User: The target is a DUF503 domain-containing protein from Chloroflexota, possibly just one domain of it.

Target sequence: MVLGLLRIRLRFVAHSRKEKRALVKSVVERLRHRYNAAVSEAGDLDALDLTTIAIACLSSESAHADAQLQEIAGAVEGWRLDAEVIDIETELISV

Starting binder sequence: SEEVIKLAAAILLENVIIEAAAEKLSIEELVEKYSEEEAEEKFEKIAEEIAEENGGDEKYDEILKEAKKLALKVFKKLKERLNQ

Computed backbone of the complex, before any changes:
Amino acid sequence: MVLGLLRIRLRFVAHSRKEKRALVKSVVERLRHRYNAAVSEAGDLDALDLTTIAIACLSSESAHADAQLQEIAGAVEGWRLDAEVIDIETELISV
Amino acid sequence: SEEVIKLAAAILLENVIIEAAAEKLSIEELVEKYSEEEAEEKFEKIAEEIAEENGGDEKYDEILKEAKKLALKVFKKLKERLNQ
């Protein structure tokens, strides 16, 4: 079994913490719905203009886990967000 | 189903791992932060919150029971890798 981890760092413009929360919630909920994956904000919690989103999945095969994480990362990069992807990191851990 | 159980287990693990990861941690540091007993307690609390948010549906109780077992199994294996 493989634990797949993906971290995506986004930069955006927000004029309030309420506006930031709405953007982050939108991204997280869209990923959860579309990919049936564990998704949470994992970093930059105190920043007004940054967020780090973490995605986790369990799979019986590393190729499936990797393909899913790459698809998610590609989708976020291709989305018409008012945000810029500034970092993407993946990790596959055999468990 | 097995896929739903895997997703629920991934959610439980992410809540424990991600909470610690906000502190600049590697997977090794995250696993060292919590004992197996502490992780199990956190998995229980998170599962209770999920069940409450979904109206206490008995169907969710069985899925979360199996998801907790899987999440704990994964956490134990991560611990074993660090102790080698």

Reply: All the binding outcomes here are judged from predicted structures, so both are computed rather than measured.

User: What do A10->V and E14->N in the binder do to the strength of the complex?

Reply: They are predicted to weaken it greatly. In the binder's first helix, A10 rests against target C57, while E14 lies over target A38, V39 and A56 and hydrogen bonds to S40 and the V39 backbone. The variant has no reliable pose. Valine may crowd the site, or asparagine may fall short of those partners.

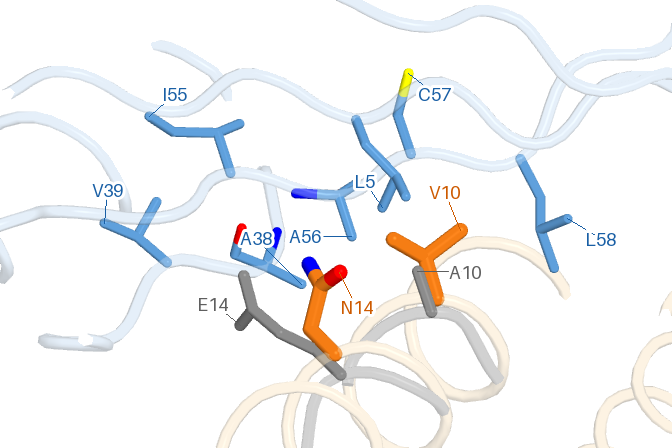
A10->V and E14->N overlaid on the earlier pose near target V39, A56 and C57, with old side chains gray, new ones orange and target residues blue. The close-ups each come from a single predicted structure, whose polar contacts are dashed; a bond that most other predictions lack is treated as absent in the text.

User: If I introduce L7->N and E14->Y, does binding go down?

Reply: Yes, predicted binding drops sharply, leaving no dependable placement. Binder L7 normally covers target N36 and A37. Asparagine gives up that greasy surface, and tyrosine puts a bulky ring where E14 makes hydrogen bonds. Either could be responsible.

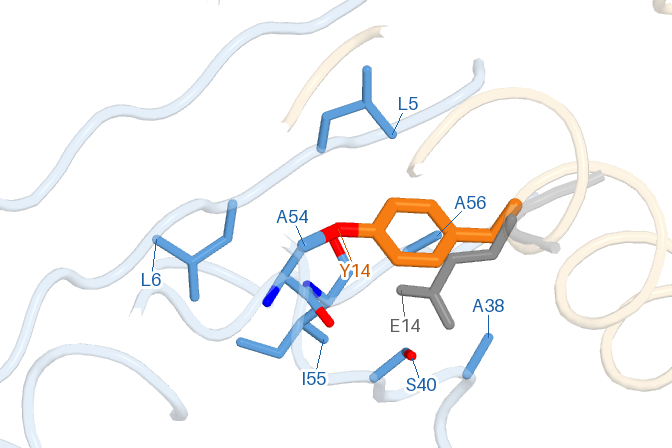
E14->Y beside target A38, S40 and A56.

User: Would A10->T alone tighten or loosen the grip on the target?

Reply: Loosen it greatly, according to the prediction, which finds no convincing complex. The binder's alanine probably sits so close to target C57 that a branched side chain cannot fit. That would also suit the earlier result with valine.

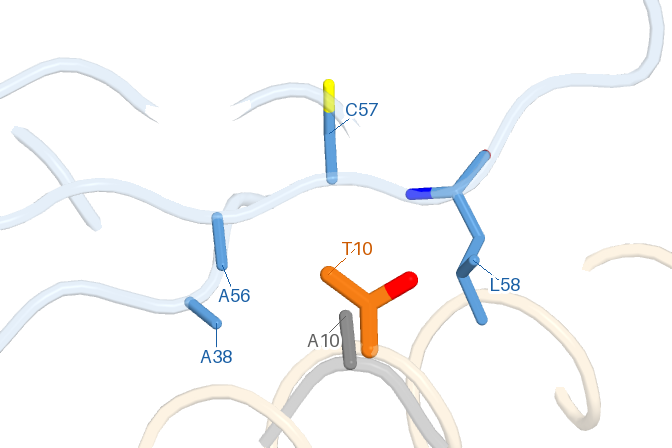
A10->T overlaid on the earlier pose near target A56, C57 and L58.

User: Does the variant with V31->A and R81->Q still hold onto the target as well as before?

Reply: Yes, about as well in the model. Binder position 31, in the second helix, has no lasting target contact either way. In the fourth helix, Q81 keeps the hydrogen bond R81 makes to the target's S94 backbone, suggesting that bond needs no positive charge. Binder I27 loses touch with target I93 at little apparent cost. The starting design remains the running best.

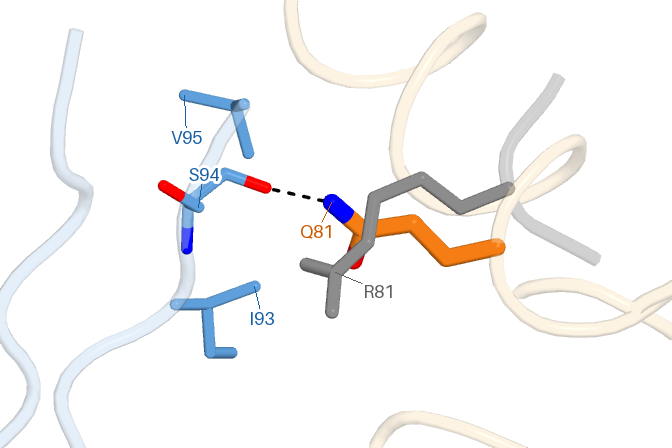
R81->Q beside target I93, S94 and V95.

User: What do A10->E, I27->N and L70->I do to the complex?

Reply: They weaken it severely in the prediction, and its arrangement becomes uncertain. Glutamate brings bulk and charge to the binder's spot against target C57. Asparagine removes hydrophobic cover from target L5 and I93, and isoleucine reshapes the side chain meeting target L58. Crowding at position 10 is plausible again, but the effects cannot be separated.

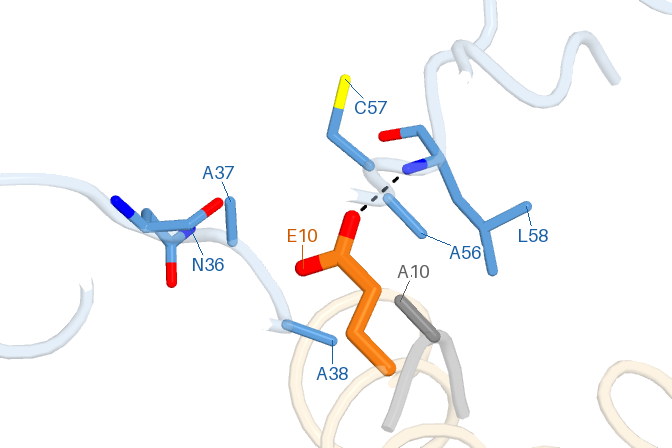
A10->E near target A38, C57 and L58.

User: So if I introduce L78->T, does binding go down?

Reply: Yes, it is expected to fall steeply, with no trustworthy pose. L78, in the binder's fourth helix, leans on target V95. Threonine is shorter, more polar and less comfortable in a helix, so it may spoil both that contact and the binder's own packing.

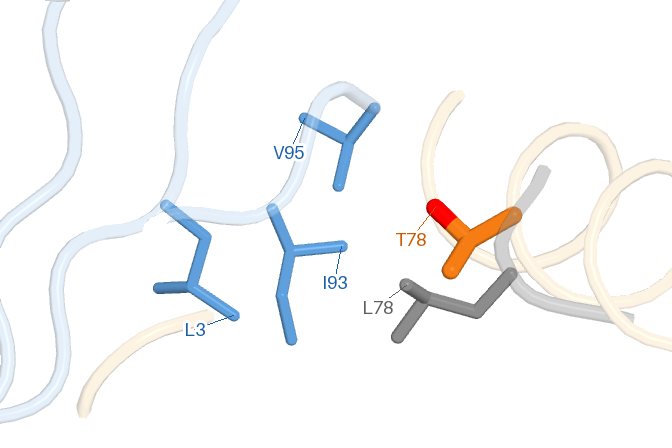
L78->T near target L3, I93 and V95.

User: Would K6->E, L7->F and L78->E tighten or loosen the grip?

Reply: Loosen it a great deal, as modelled, with no clear docking. Binder K6 lies along target L58, and the mutation shortens it and reverses its charge. Phenylalanine adds bulk by target N36 and A37. Binder E78 would put a charge against hydrophobic target V95, a likely problem, though it is not isolated here.

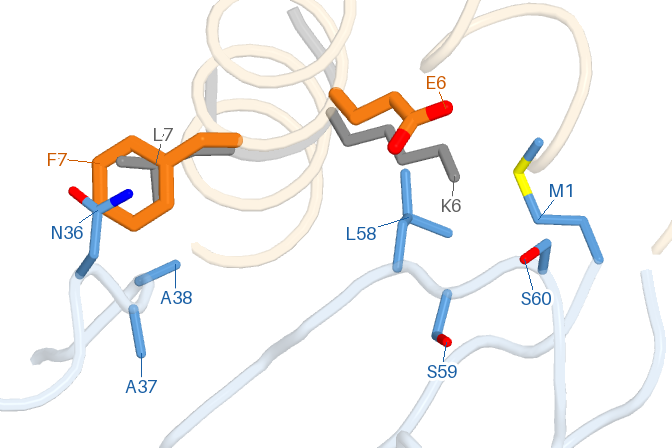
K6->E and L7->F overlaid on the earlier pose near target N36, A37 and L58.

User: Does the variant with I18->Y and L78->V hold on as well as before?

Reply: No, it is predicted to hold far less well and has no settled position. Binder I18 touches the small target residues S40 and A42, where a tyrosine may be too large. Valine keeps binder position 78 hydrophobic but, like threonine, is short and branches near the backbone.

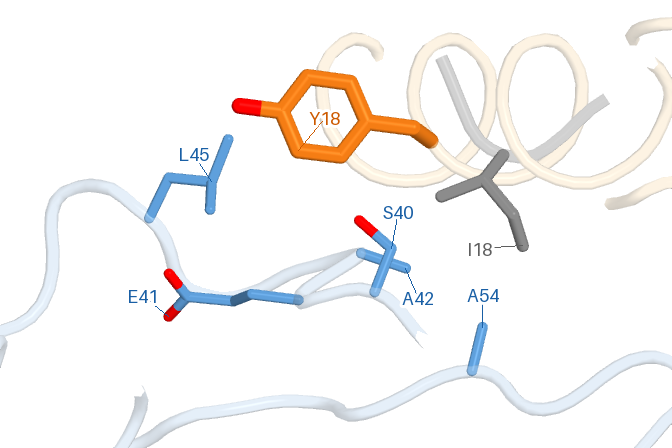
I18->Y near target S40, A42 and L45.

User: What do E14->M and I18->V do to the strength of the complex?

Reply: They strengthen it greatly in the prediction, and this variant becomes the running best. Binder M14 gives up glutamate's hydrogen bonds and spreads over target A38, S40, A54, I55 and A56. Binder V18 keeps only target A42, while binder L78 now reaches target L3. A flexible, nonpolar chain plausibly suits this alanine-rich strand surface better than a buried charge, although the two mutations share the credit.

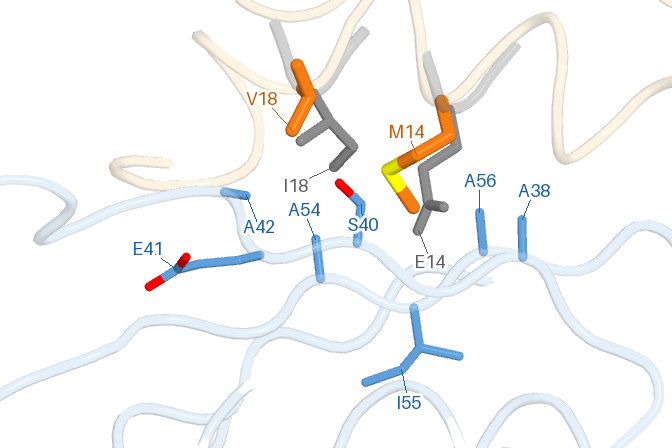
E14->M and I18->V against target A38, S40, A42, A54 and A56.

User: If I add A21->V, does binding go down?

Reply: No, predicted binding goes up, giving a new running best. Binder A21 only grazes target R7 and A54, whereas valine settles against R7 and A42, probably filling spare room. Binder M14 also gains target V39 and binder I17 gains target L5, though binder L78 leaves target L3. Binder E28 ends up near target E91, another negative charge.

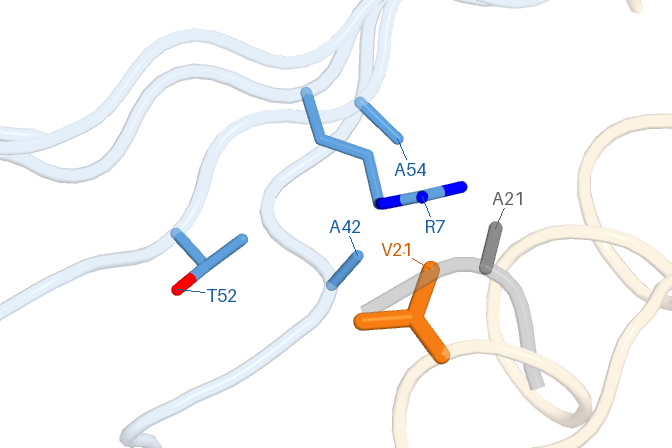
A21->V beside target R7, A42 and A54.

User: Would E28->A tighten or loosen the grip?

Reply: Loosen it, the model suggests. Alanine removes the pairing of like charges with target E91 and makes no steady contact itself. Binder M14 loses target V39, while binder I27 and L78 gain target L5 and L3. Relieving repulsion would normally help, so the contacts don't readily explain this. E28 stays.

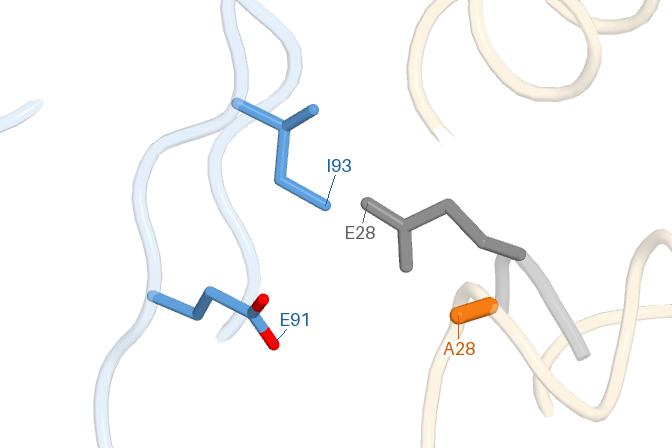
E28->A near target E91 and I93.

User: Does the variant with L7->R, V18->A and E28->R hold on as well as before?

Reply: No, its predicted hold is weaker. Binder R7 hydrogen bonds to the target's R32 backbone and keeps N36, but loses A37. Binder A18 only brushes target A42 and A54, and binder R28 forms no lasting salt bridge with target E91. Binder M14 and I17 also lose target V39 and L5, so poorer packing may outweigh the added hydrogen bonding.

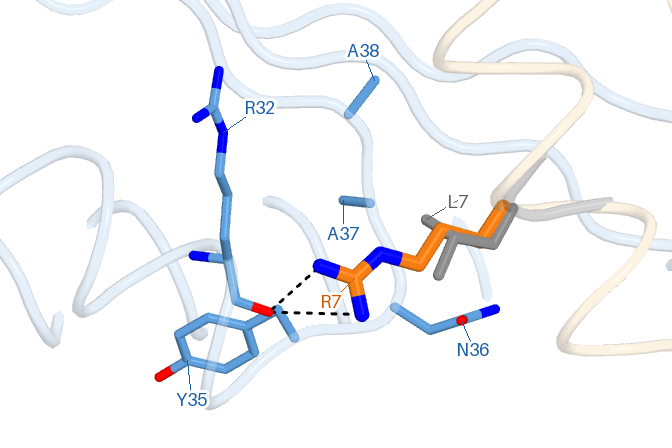
L7->R near target R32, N36 and A37.

User: What do E3->A, L7->A and L78->I do to the complex?

Reply: They are predicted to weaken it substantially. Binder position 3 hardly meets target N36 either way. Binder A7 loses leucine's hold on target N36 and A37. Binder L78 touches target I93 and V95 in the running best, but isoleucine keeps only I93. Thinner packing at both sites probably contributes.

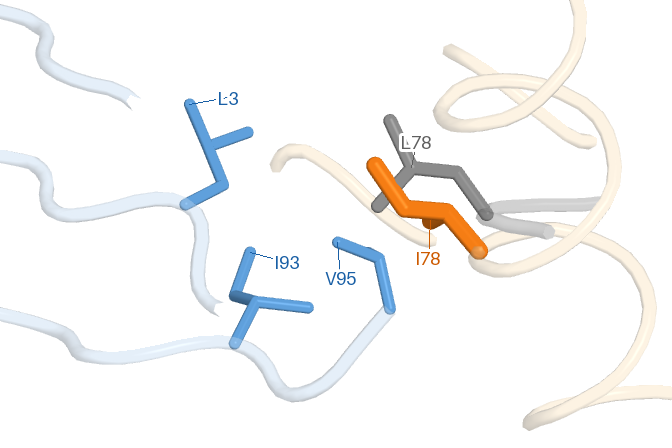
L78->I beside target L3, I93 and V95.

User: So if I introduce M14->L and R81->L, does binding go down?

Reply: Yes, it drops in the prediction. Binder L14 keeps most of methionine's partners but misses target I55. Binder L81 cannot hydrogen bond to the target's S94 backbone and largely loses arginine's packing against target I93. Either loss could account for the decline.

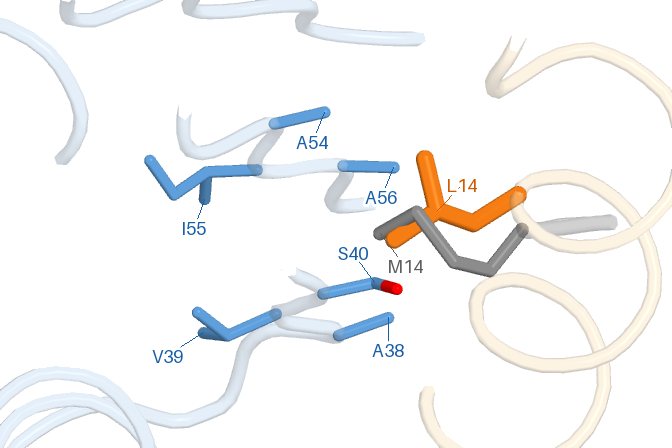
M14->L over target A38, S40, I55 and A56.

User: Would L13->E tighten or loosen the grip?

Reply: Loosen it drastically, with no credible pose in the model. Binder L13 only skims target L58, so lost contact explains little. More likely, glutamate is costly to bury beside that hydrophobic patch, or it unsettles the binder's core.

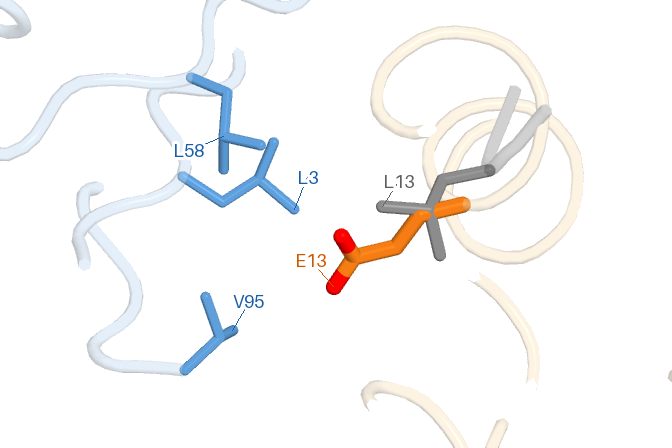
L13->E near target L3, L58 and V95.

User: Does the variant with N15->P, A22->K and K33->M hold on as well as before?

Reply: Yes, and it is predicted to hold even better, so it becomes the running best. Binder positions 15 and 33 make no steady target contact before or after. Binder A22 faintly touches target A42, and lysine adds a faint touch on L45. Elsewhere, binder I27 and L78 gain target L5 and L3. The helices may shift subtly, but the weaker E28->A variant gains those same contacts, so the cause is unclear.

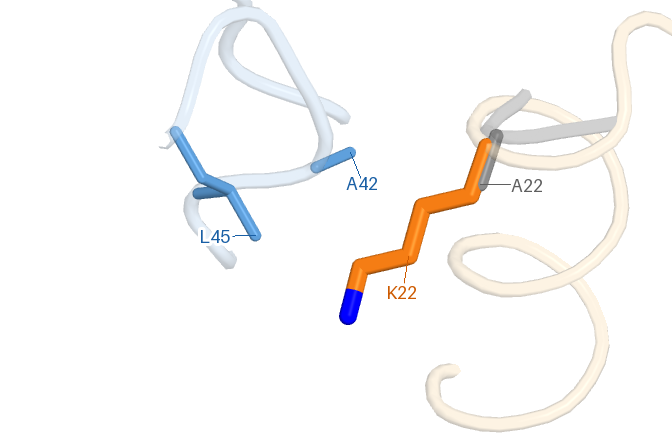
A22->K near target A42 and L45.

User: What do I17->V and R81->K do to the strength of the complex?

Reply: Nothing notable is predicted, so the running best stands. Binder V17 still meets target L5. Binder K81 keeps both the packing on target I93 and the hydrogen bond to the S94 backbone, and also rests against S94. Both conservative swaps seem to preserve what those positions do.

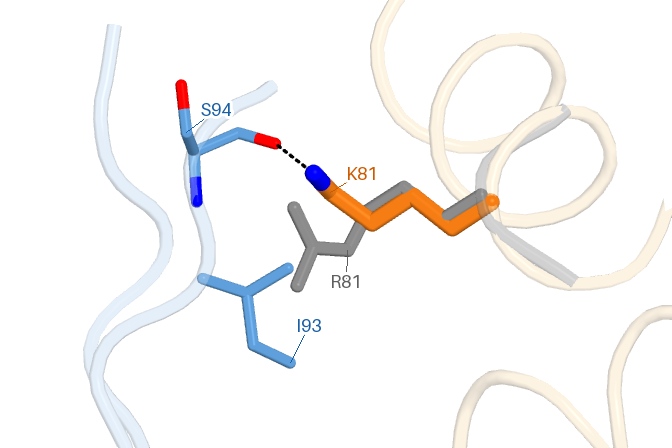
R81->K beside target I93 and S94.

User: Which design is best overall, and what does this target want from a binder?

Reply: The best carries E14->M, N15->P, I18->V, A21->V, A22->K and K33->M. Its predicted binding is far stronger than the starting design's, and its interface is modelled with confidence.

Final binder sequence: SEEVIKLAAAILLMPVIVEAVKEKLSIEELVEMYSEEEAEEKFEKIAEEIAEENGGDEKYDEILKEAKKLALKVFKKLKERLNQ

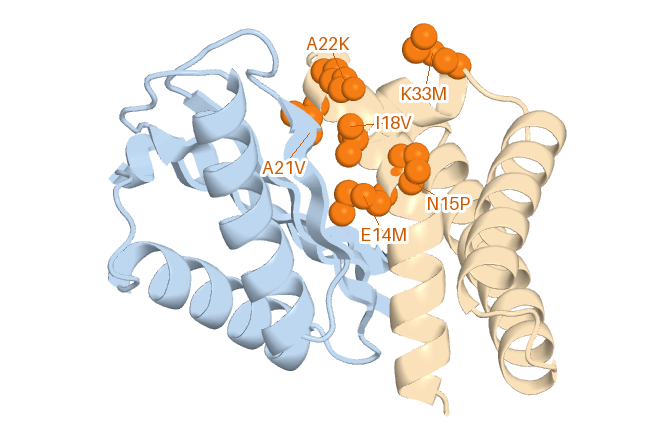
The whole final complex, with the target pale blue, the binder pale orange and side chains that differ from the start as orange spheres.

The predictions favor close-fitting, mostly hydrophobic side chains laid across the target's strands. On the binder's first helix, that means flexible methionine at 14 over target A38 to S40 and A54 to A56, and valines at 18 and 21 by target A42. Binder L7 and I11 cover target N36 to A38, while isoleucine or valine at 17, along with I27, meets target L5.

On the binder's fourth helix, they favor L70 and V74 against target L58, leucine at 78 against target L3, I93 and V95, and a long hydrogen bond donor at 81 for the target's S94 backbone. Arginine, lysine and glutamine all appear to serve there.

They argue against enlarging binder A10, putting a negative charge at 13, or replacing L78. Aromatic rings at binder positions 7, 14 and 18 also look unpromising, though they appear only alongside other mutations. Finally, they favor keeping binder E28, despite its closeness to target E91.